# Fitting a nanobody to an antitoxin's helices

An arginine projects from one helix of the target, a positive charge beside a patch of leucine and aromatic side chains. The target is an antitoxin Xre/MbcA/ParS-like toxin-binding domain-containing protein from Pseudomonadota, and the binder is a 119-residue nanobody. All structures and changes in binding here are computed, not measured.

Target sequence: MKRGQLICHCFLREALRAIRAAADQCGDLDRALFWYRNEPLPPFGYKTAEQLVSDGRTDDLLRYIASLETGAAG

Starting nanobody: QVKLQESGGGLVQPGGSLRLSCASSVPISSINTMGWYRQAPGKQRELVAGISSSGDIRYADSVKGRFTISRDDAKNTVFLQMNSLTTEDTAVYYCNAYLLRGDEIYDYWGQGTQVTVSS

The two are predicted to dock like this:
């Protein structure tokens, strides 16, 4: 299957929720998108945020992102 | 719509170098993030290197110190300089563009270029 487009319809909303949460934290949409695709997350076995969303673990990911805000404020 | 065209793949001996290019049909300054991925037979596609329009760069651990991703906005091209190649680097290398446009996320891929490292 050839797609010059993003992920299937079923994950778009969840992907946007995660990317927006990350962008709210760092203030930069480009950096949030980069993080979403590329940053391995140690608490999740070095899976990326994109992999967690595709695995159906968006709520776990959002809790993690929120914990970074809380932890950083610390 | 973004079209991506990879070039620069080929056959090289271990320890050799190759430079991959990915030409974009649109300004790469308009693309949020681009990257190189690779897929060897029987393996999952994996990130090799990523670069954002803001200049963030990330490498897979297996290529750090050997590969360098760069961009030339005037040429609408992203490059991957590959040094000290080993047979484990043999794969099809894909260029990727990932962008947000309105409420839509787009994931564009090139057709791939074969890199073969063999003595």
């Amino acid at each position: 299957m050839k797609r010059g487009q993003l992920i299937c319809h079923c994950f778009l909303r969840e992907a946007l929720r995660a990317i927006r949460a990350a962008a709210d934290q760092c203030g930069d949409l480009d950096r949030a998108l980069f993080w979403y695709r590329n940053e391995p997350l140690p608490p999740f076995g070095y899976k990326t945020a994109e992999q967690l969303v595709s695995d159906g673990r968006t709520d776990d990911l959002l809790r993690y992102i929120a914990s970074l805000e809380t932890g950083a404020a610390g | 719509q973004v079209k991506l065209q990879e070039s620069g793949g080929g056959l090289v001996q271990p320890g050799g170098s190759l430079r991959l290019s990915c030409a974009s049909s649109v300004p790469i300054s308009s693309i949020n993030t681009m990257g190189w991925y690779r897929q060897a037979p029987g393996k999952q596609r994996e990130l090799v290197a990523g670069i954002s329009s803001s200049g963030d760069i990330r490498y897979a651990d297996s290529v750090k110190g050997r590969f360098t991703i760069s961009r030339d906005d005037a040429k609408n091209t992203v490059f991957l300089q590959m040094n000290s190649l080993t047979t484990e680097d043999t794969a099809v290398y894909y260029c990727n563009a990932y962008l947000l446009r309105g409420d839509e996320i787009y994931d564009y891929w090139g057709q791939g270029t074969q890199v073969t490292v063999s003595s």

Numbering runs sequentially along each chain, without an antibody scheme. Residues belong to the binder unless marked as the target's. Each mutant is made from, and compared with, the best design so far, called the incumbent.

## CDR2 and CDR3 against the helices

Gly50 in CDR2 grazes target Phe34, and Leu100 in CDR3 rests on target Leu29. Is binding better after G50L and L100D, or not?

Prediction: Not. It is far worse, and no reliable pose emerges. Leucine may crowd a tight space, or aspartate may bury a charge against hydrophobic surface, but neither swap is tested alone.

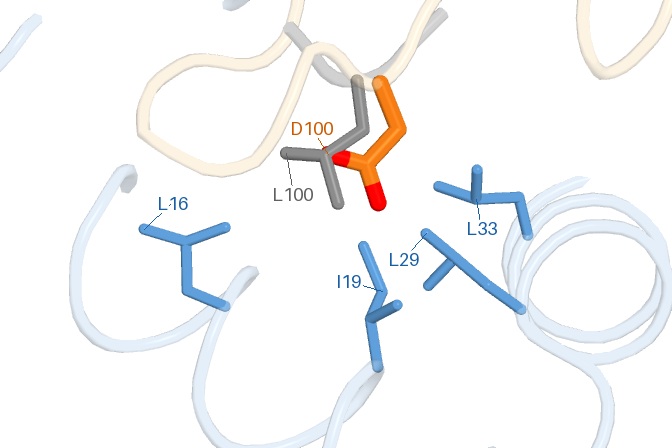
L100D overlaid on the incumbent's pose near target Leu16, Ile19, Leu29 and Leu33, with the old side chain gray, the new orange and target residues blue. In every panel, a dashed line is a polar contact in that particular model; a bond that most other predictions lack is treated as absent in the text.

Tyr98 in CDR3 lies against target Leu33, Tyr36 and Arg37, the projecting arginine. Is Y98F likely to reinforce the interaction?

Prediction: Yes, likely reinforced, and this mutant becomes the incumbent. Phe98 keeps the same partners, suggesting that the site suits a ring without a polar hydroxyl. Elsewhere, Ser54 gains a hydrogen bond to target Asp30, while framework Tyr37 loses one to target Arg37.

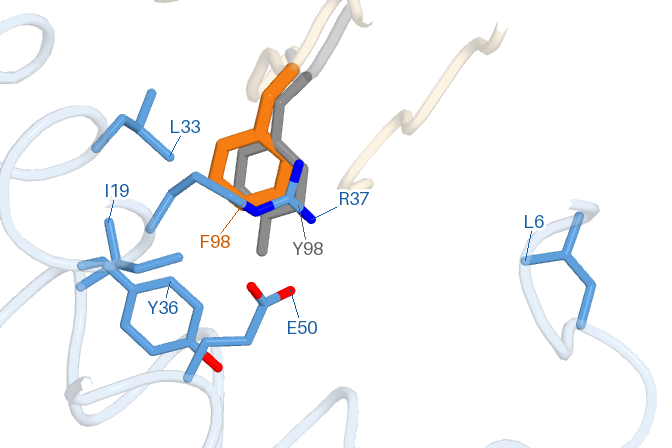
Y98F among target Leu6, Ile19, Leu33, Tyr36, Arg37 and Glu50.

Gly50 and Ile51 both brush target Phe34, with Gly50 also skimming target Asn38. How do G50D and I51V affect complex formation?

Prediction: It is strongly disfavoured, with no dependable pose. Both replacements of Gly50 accompany steep declines, so space there may be scarce, although each comes with a second swap.

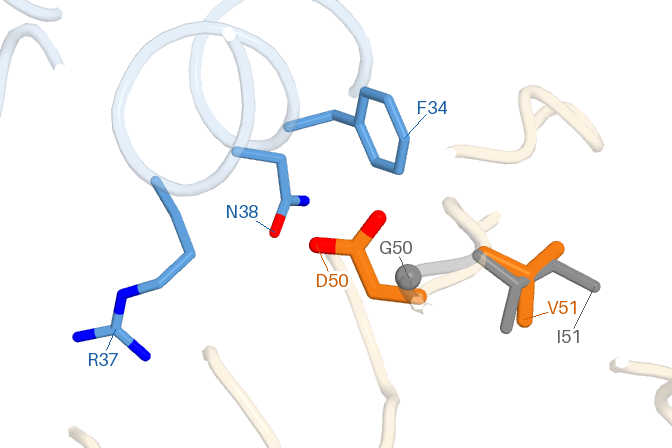
G50D and I51V overlaid on the incumbent's pose near target Phe34, Arg37 and Asn38.

Ser54 in CDR2 hydrogen-bonds to target Asp30. Asp107 in CDR3 forms a salt bridge with target Arg37, close to the like charge of target Glu50. What would you anticipate from S54W with D107Q?

Prediction: A large decline, leaving the binder's placement uncertain. Neutral glutamine cannot keep the salt bridge, and tryptophan may be too bulky for serine's spot. Either could be responsible.

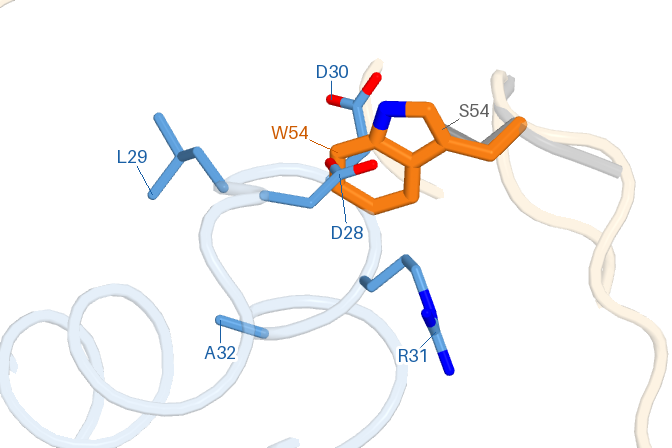
S54W overlaid on the incumbent's pose near target Asp28, Asp30 and Arg31.

Arg58 in CDR2 contacts target Phe34, Asn38 and Pro40 and forms a salt bridge with target Glu39. Leu99 in CDR3 just reaches target Leu33. Is binding better after R58L and L99G?

Prediction: Better, yes, and both swaps are carried forward. Leu58 still meets target Phe34 and Asn38, Gly99 remains marginal, and Leu100 leaves target Leu29. The salt bridge appears dispensable, but neither swap can take sole credit.

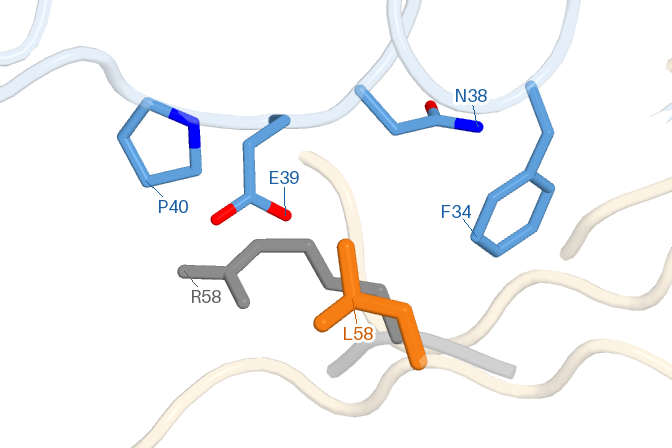
R58L beside target Phe34, Asn38, Glu39 and Pro40.

## Around target Leu33 and Phe34

Gly99 only skims target Leu33. Is G99R likely to reinforce the interaction?

Prediction: No, likely undermined. Arg99 finds no lasting partner, Leu100 shifts from target Leu16 to target Leu29, and Ser54 loses its bond to target Asp30. The long, charged side chain may disturb the loop, despite new contacts farther along CDR3.

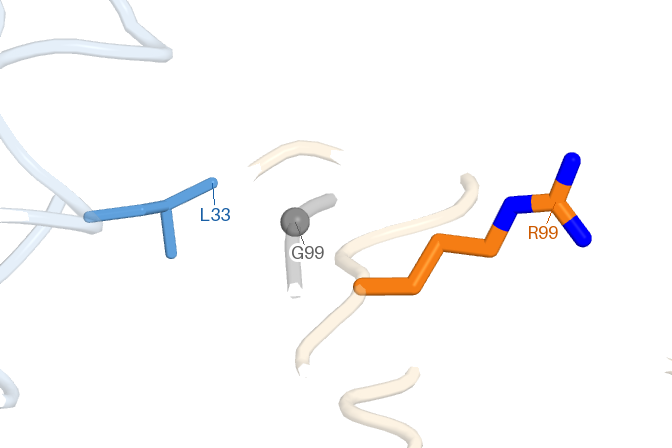
G99R beside target Leu33.

With Gly99 again at the edge of target Leu33, what does G99S do to complex formation?

Prediction: It is essentially unaffected, and the incumbent stays. Serine makes the same glancing contact, suggesting that a small, neutral side chain is tolerated.

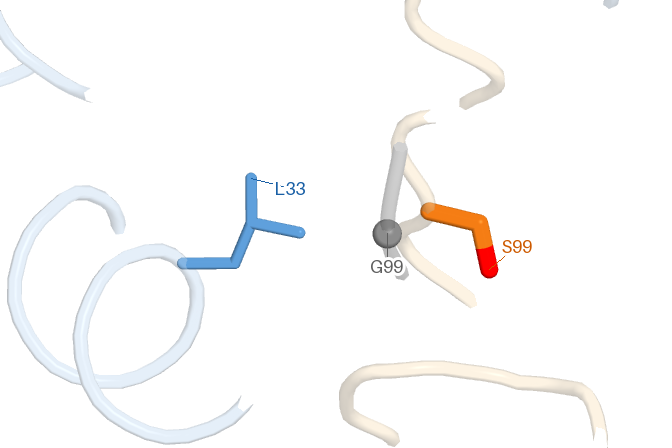
G99S beside target Leu33.

Leu100 now nestles against target Leu16 and Leu33. If you try L100Y, what do you anticipate?

Prediction: A decline. Tyr100 keeps both partners, adds target Leu29 and hydrogen-bonds to target Arg20. These contacts do not explain the result, and they show that touching more of the target need not help.

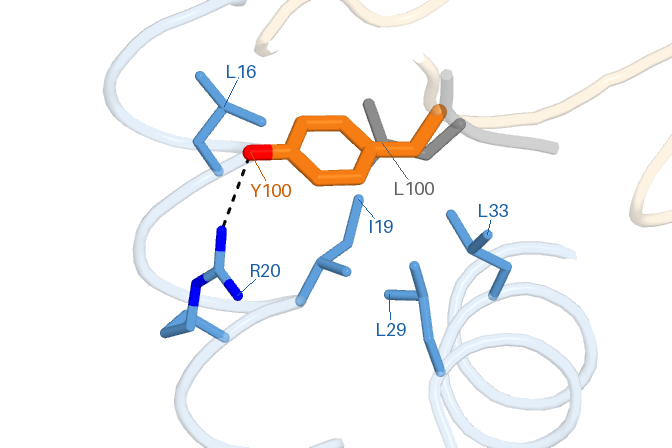
L100Y among target Leu16, Ile19, Arg20, Leu29 and Leu33.

Thr33 in CDR1 leans on target Phe34. Is binding better after T33K, or not?

Prediction: Not. It is much worse. Lys33 still reaches that ring, but Ser54 loses hydrogen bonds to target Asp28 and Asp30, and Leu100 leaves target Leu33. A long side chain probably fits poorly where compact threonine sits.

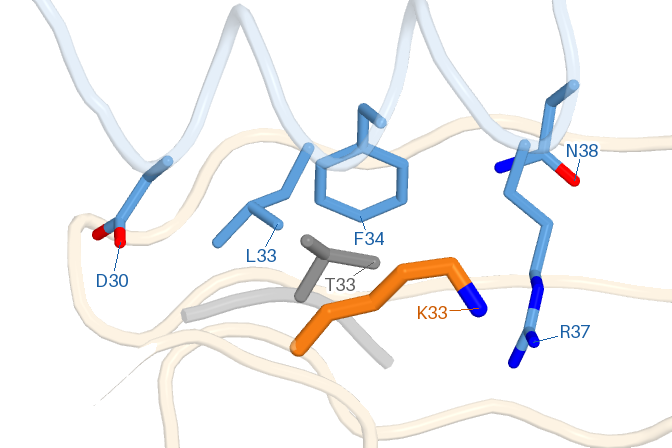
T33K near target Asp30, Leu33, Phe34, Arg37 and Asn38.

Asn32 in CDR1 hydrogen-bonds to target Asp30 and touches target Leu33, while Phe98 covers target Leu33, Tyr36 and Arg37. Are N32D and F98G likely to reinforce the interaction?

Prediction: No, likely severely undermined, with no trustworthy pose. Aspartate may repel target Asp30, and glycine probably leaves a cavity. Their effects cannot be separated here.

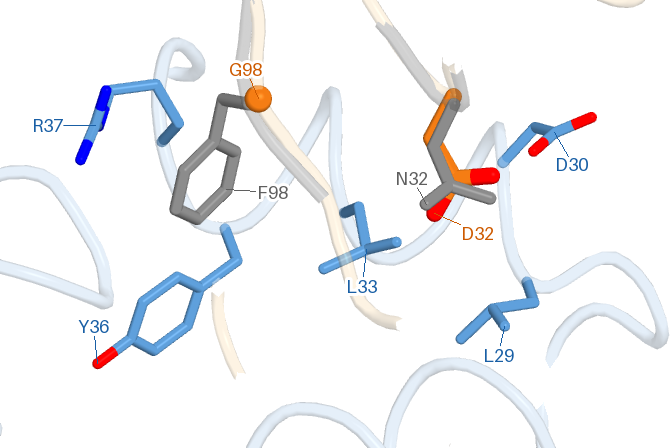
N32D and F98G overlaid on the incumbent's pose near target Leu29, Asp30, Leu33, Tyr36 and Arg37.

Given Phe98's seat on target Leu33, Tyr36 and Arg37, how does F98N alone affect complex formation?

Prediction: It is heavily disfavoured, and no convincing arrangement emerges. A short, polar amide presumably cannot replace the ring's broad nonpolar surface.

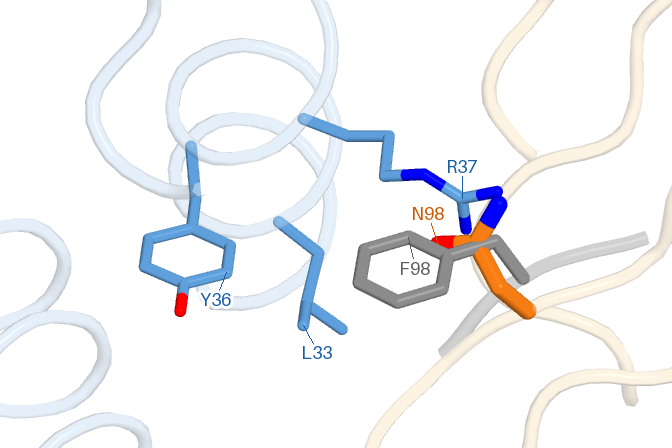
F98N beside target Leu33, Tyr36 and Arg37.

## CDR1 and CDR3, from rim to centre

Glu104 in CDR3 has no lasting contact with the target. What would you anticipate from E104Y?

Prediction: An improvement, making this the incumbent. Tyr104 has no steady partner either. Elsewhere, Thr33, Leu100 and Ile105 gain contacts with target Asp30, Leu29 and Ala15 respectively, while Ser54 loses its hydrogen bonds and Leu100 leaves target Leu33. The benefit may be indirect, through loop shape or charge, but the contacts leave this unresolved.

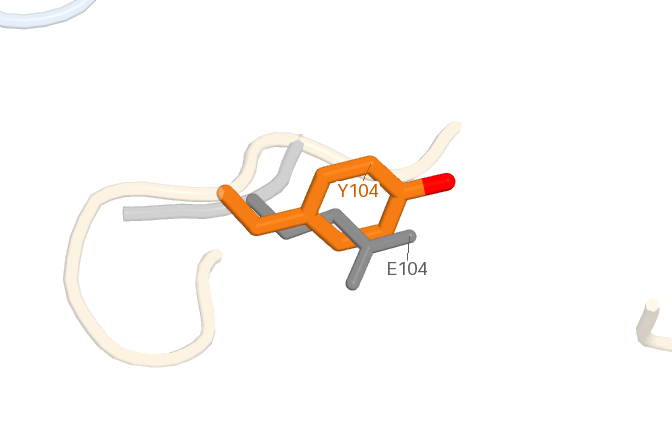
E104Y, with no target residue close enough to draw.

Asn32 hydrogen-bonds to target Asp30 and rests against target Leu33. Is binding better after N32S?

Prediction: No, it is worse. Serine keeps both interactions, but Thr33 slips off target Asp30 and Leu33, and Ser52 off target Asp30, despite gains elsewhere. Asparagine's reach may help position the surrounding residues.

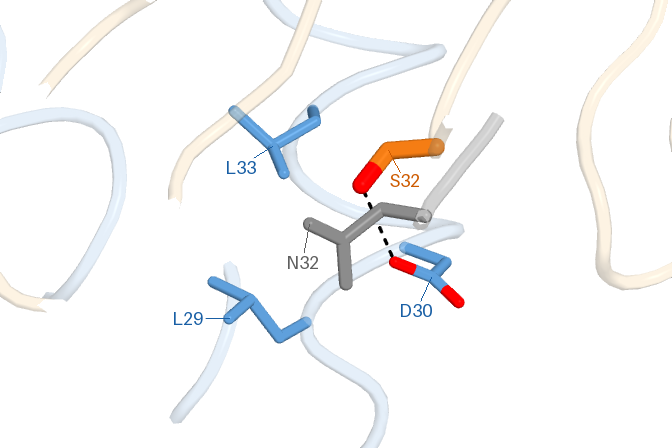
N32S beside target Leu29, Asp30 and Leu33.

Thr33 now touches target Asp30, Leu33 and Phe34, and Phe98 spans target Leu33, Tyr36 and Arg37. Are T33W and F98L likely to reinforce the interaction?

Prediction: No, likely greatly undermined. Trp33 retains only target Phe34, Leu98 misses target Tyr36, and Asp56 loses its salt bridge with target Arg31. Excess bulk at one position and a missing ring at the other could both contribute.

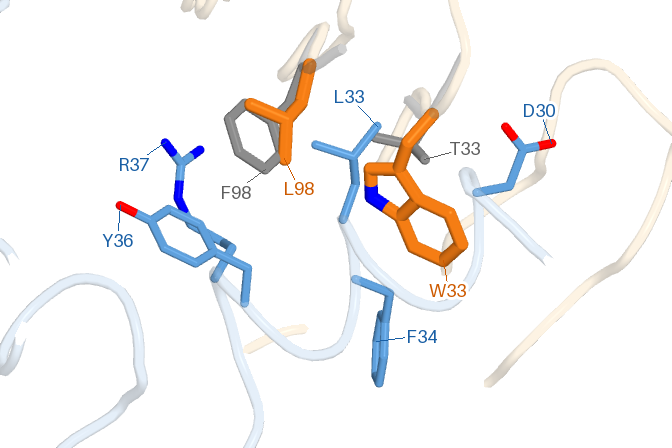
T33W and F98L among target Asp30, Leu33, Phe34, Tyr36 and Arg37.

Asn32 still bonds to target Asp30 and abuts target Leu33. What does N32T do to complex formation?

Prediction: It is strongly disfavoured. Threonine touches both partners without the hydrogen bond, and Thr33 loses contact with both. The missing bond may explain why threonine costs more than serine.

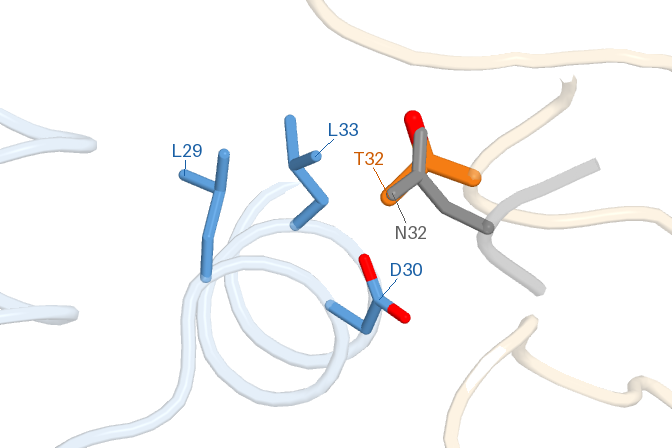
N32T beside target Leu29, Asp30 and Leu33.

Phe98 lies along target Leu33, Tyr36 and the positively charged Arg37. If you try F98E, what do you anticipate?

Prediction: A steep decline, with no credible pose. Any attraction to the arginine seems outweighed by losing the ring and placing a charge against nonpolar surface.

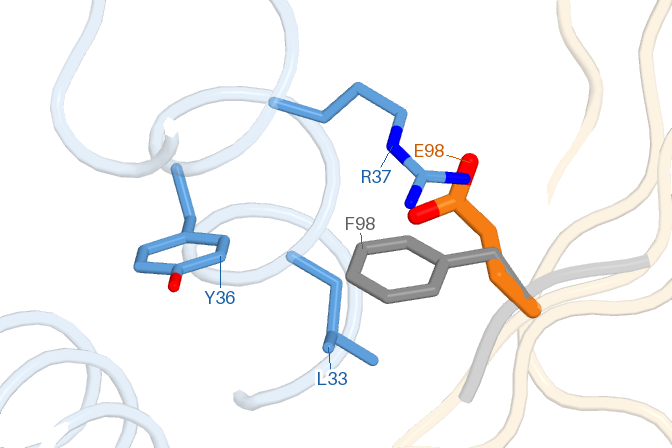
F98E overlaid on the incumbent's pose near target Leu33, Tyr36 and Arg37.

Gly99 remains in faint contact with target Leu33. Is binding better after G99D, or not?

Prediction: Not. It is far worse. Asp99 hardly engages the target, and although some contacts appear elsewhere, Thr33 leaves target Asp30 and Leu33 and Ser52 leaves target Asp30. Since arginine also hurts and serine does not, charge or size may unsettle this position.

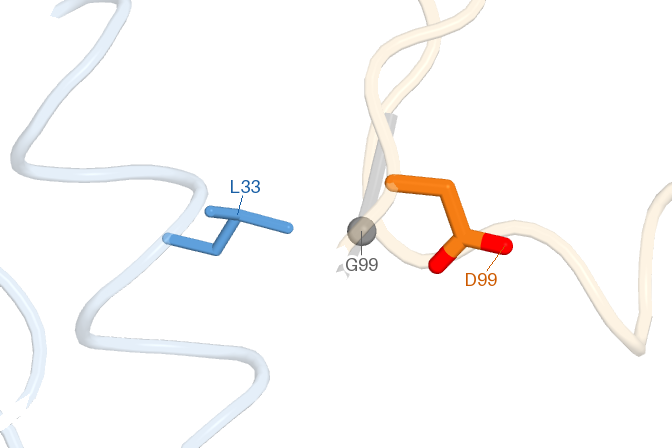
G99D beside target Leu33.

## The whole interface

The best design carries Y98F, R58L, L99G and E104Y. It is predicted to bind far better than the starting nanobody, with moderate confidence in the modelled interface.

Final nanobody: QVKLQESGGGLVQPGGSLRLSCASSVPISSINTMGWYRQAPGKQRELVAGISSSGDILYADSVKGRFTISRDDAKNTVFLQMNSLTTEDTAVYYCNAFGLRGDYIYDYWGQGTQVTVSS

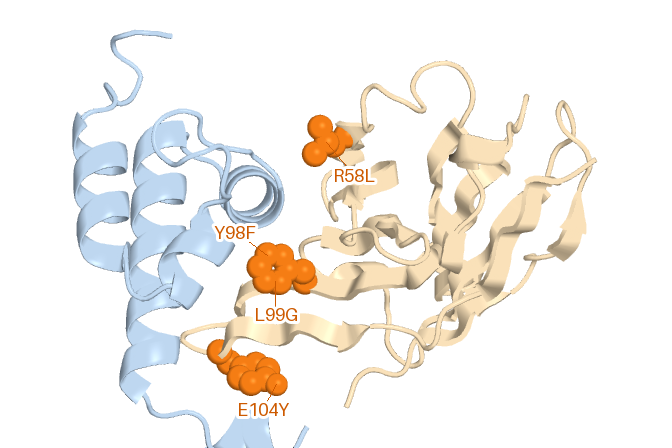
The whole final complex, with the target pale blue, the binder pale orange and side chains that differ from the start as orange spheres.

Most clearly, the predictions favour phenylalanine at binder position 98, covering target Leu33, Tyr36 and Arg37. In CDR1 they favour Asn32, hydrogen-bonded to target Asp30, and compact Thr33 against target Phe34. Leu100 and Ile105 supply aliphatic surface around target Leu16, while Asp56, Asp103 and Asp107 pair with target Arg31, Arg20 and Arg37 respectively, though none of those salt bridges is tested alone. Glycine or serine suits position 99, tyrosine is preferred to glutamate at 104, and Leu58 is supported only together with Gly99.

The predictions argue against small or charged replacements at 98, charge at 99, bulk at 33, serine or threonine at 32, and tyrosine at 100. Paired swaps also suggest, less certainly, keeping Gly50 and avoiding an acid at 100.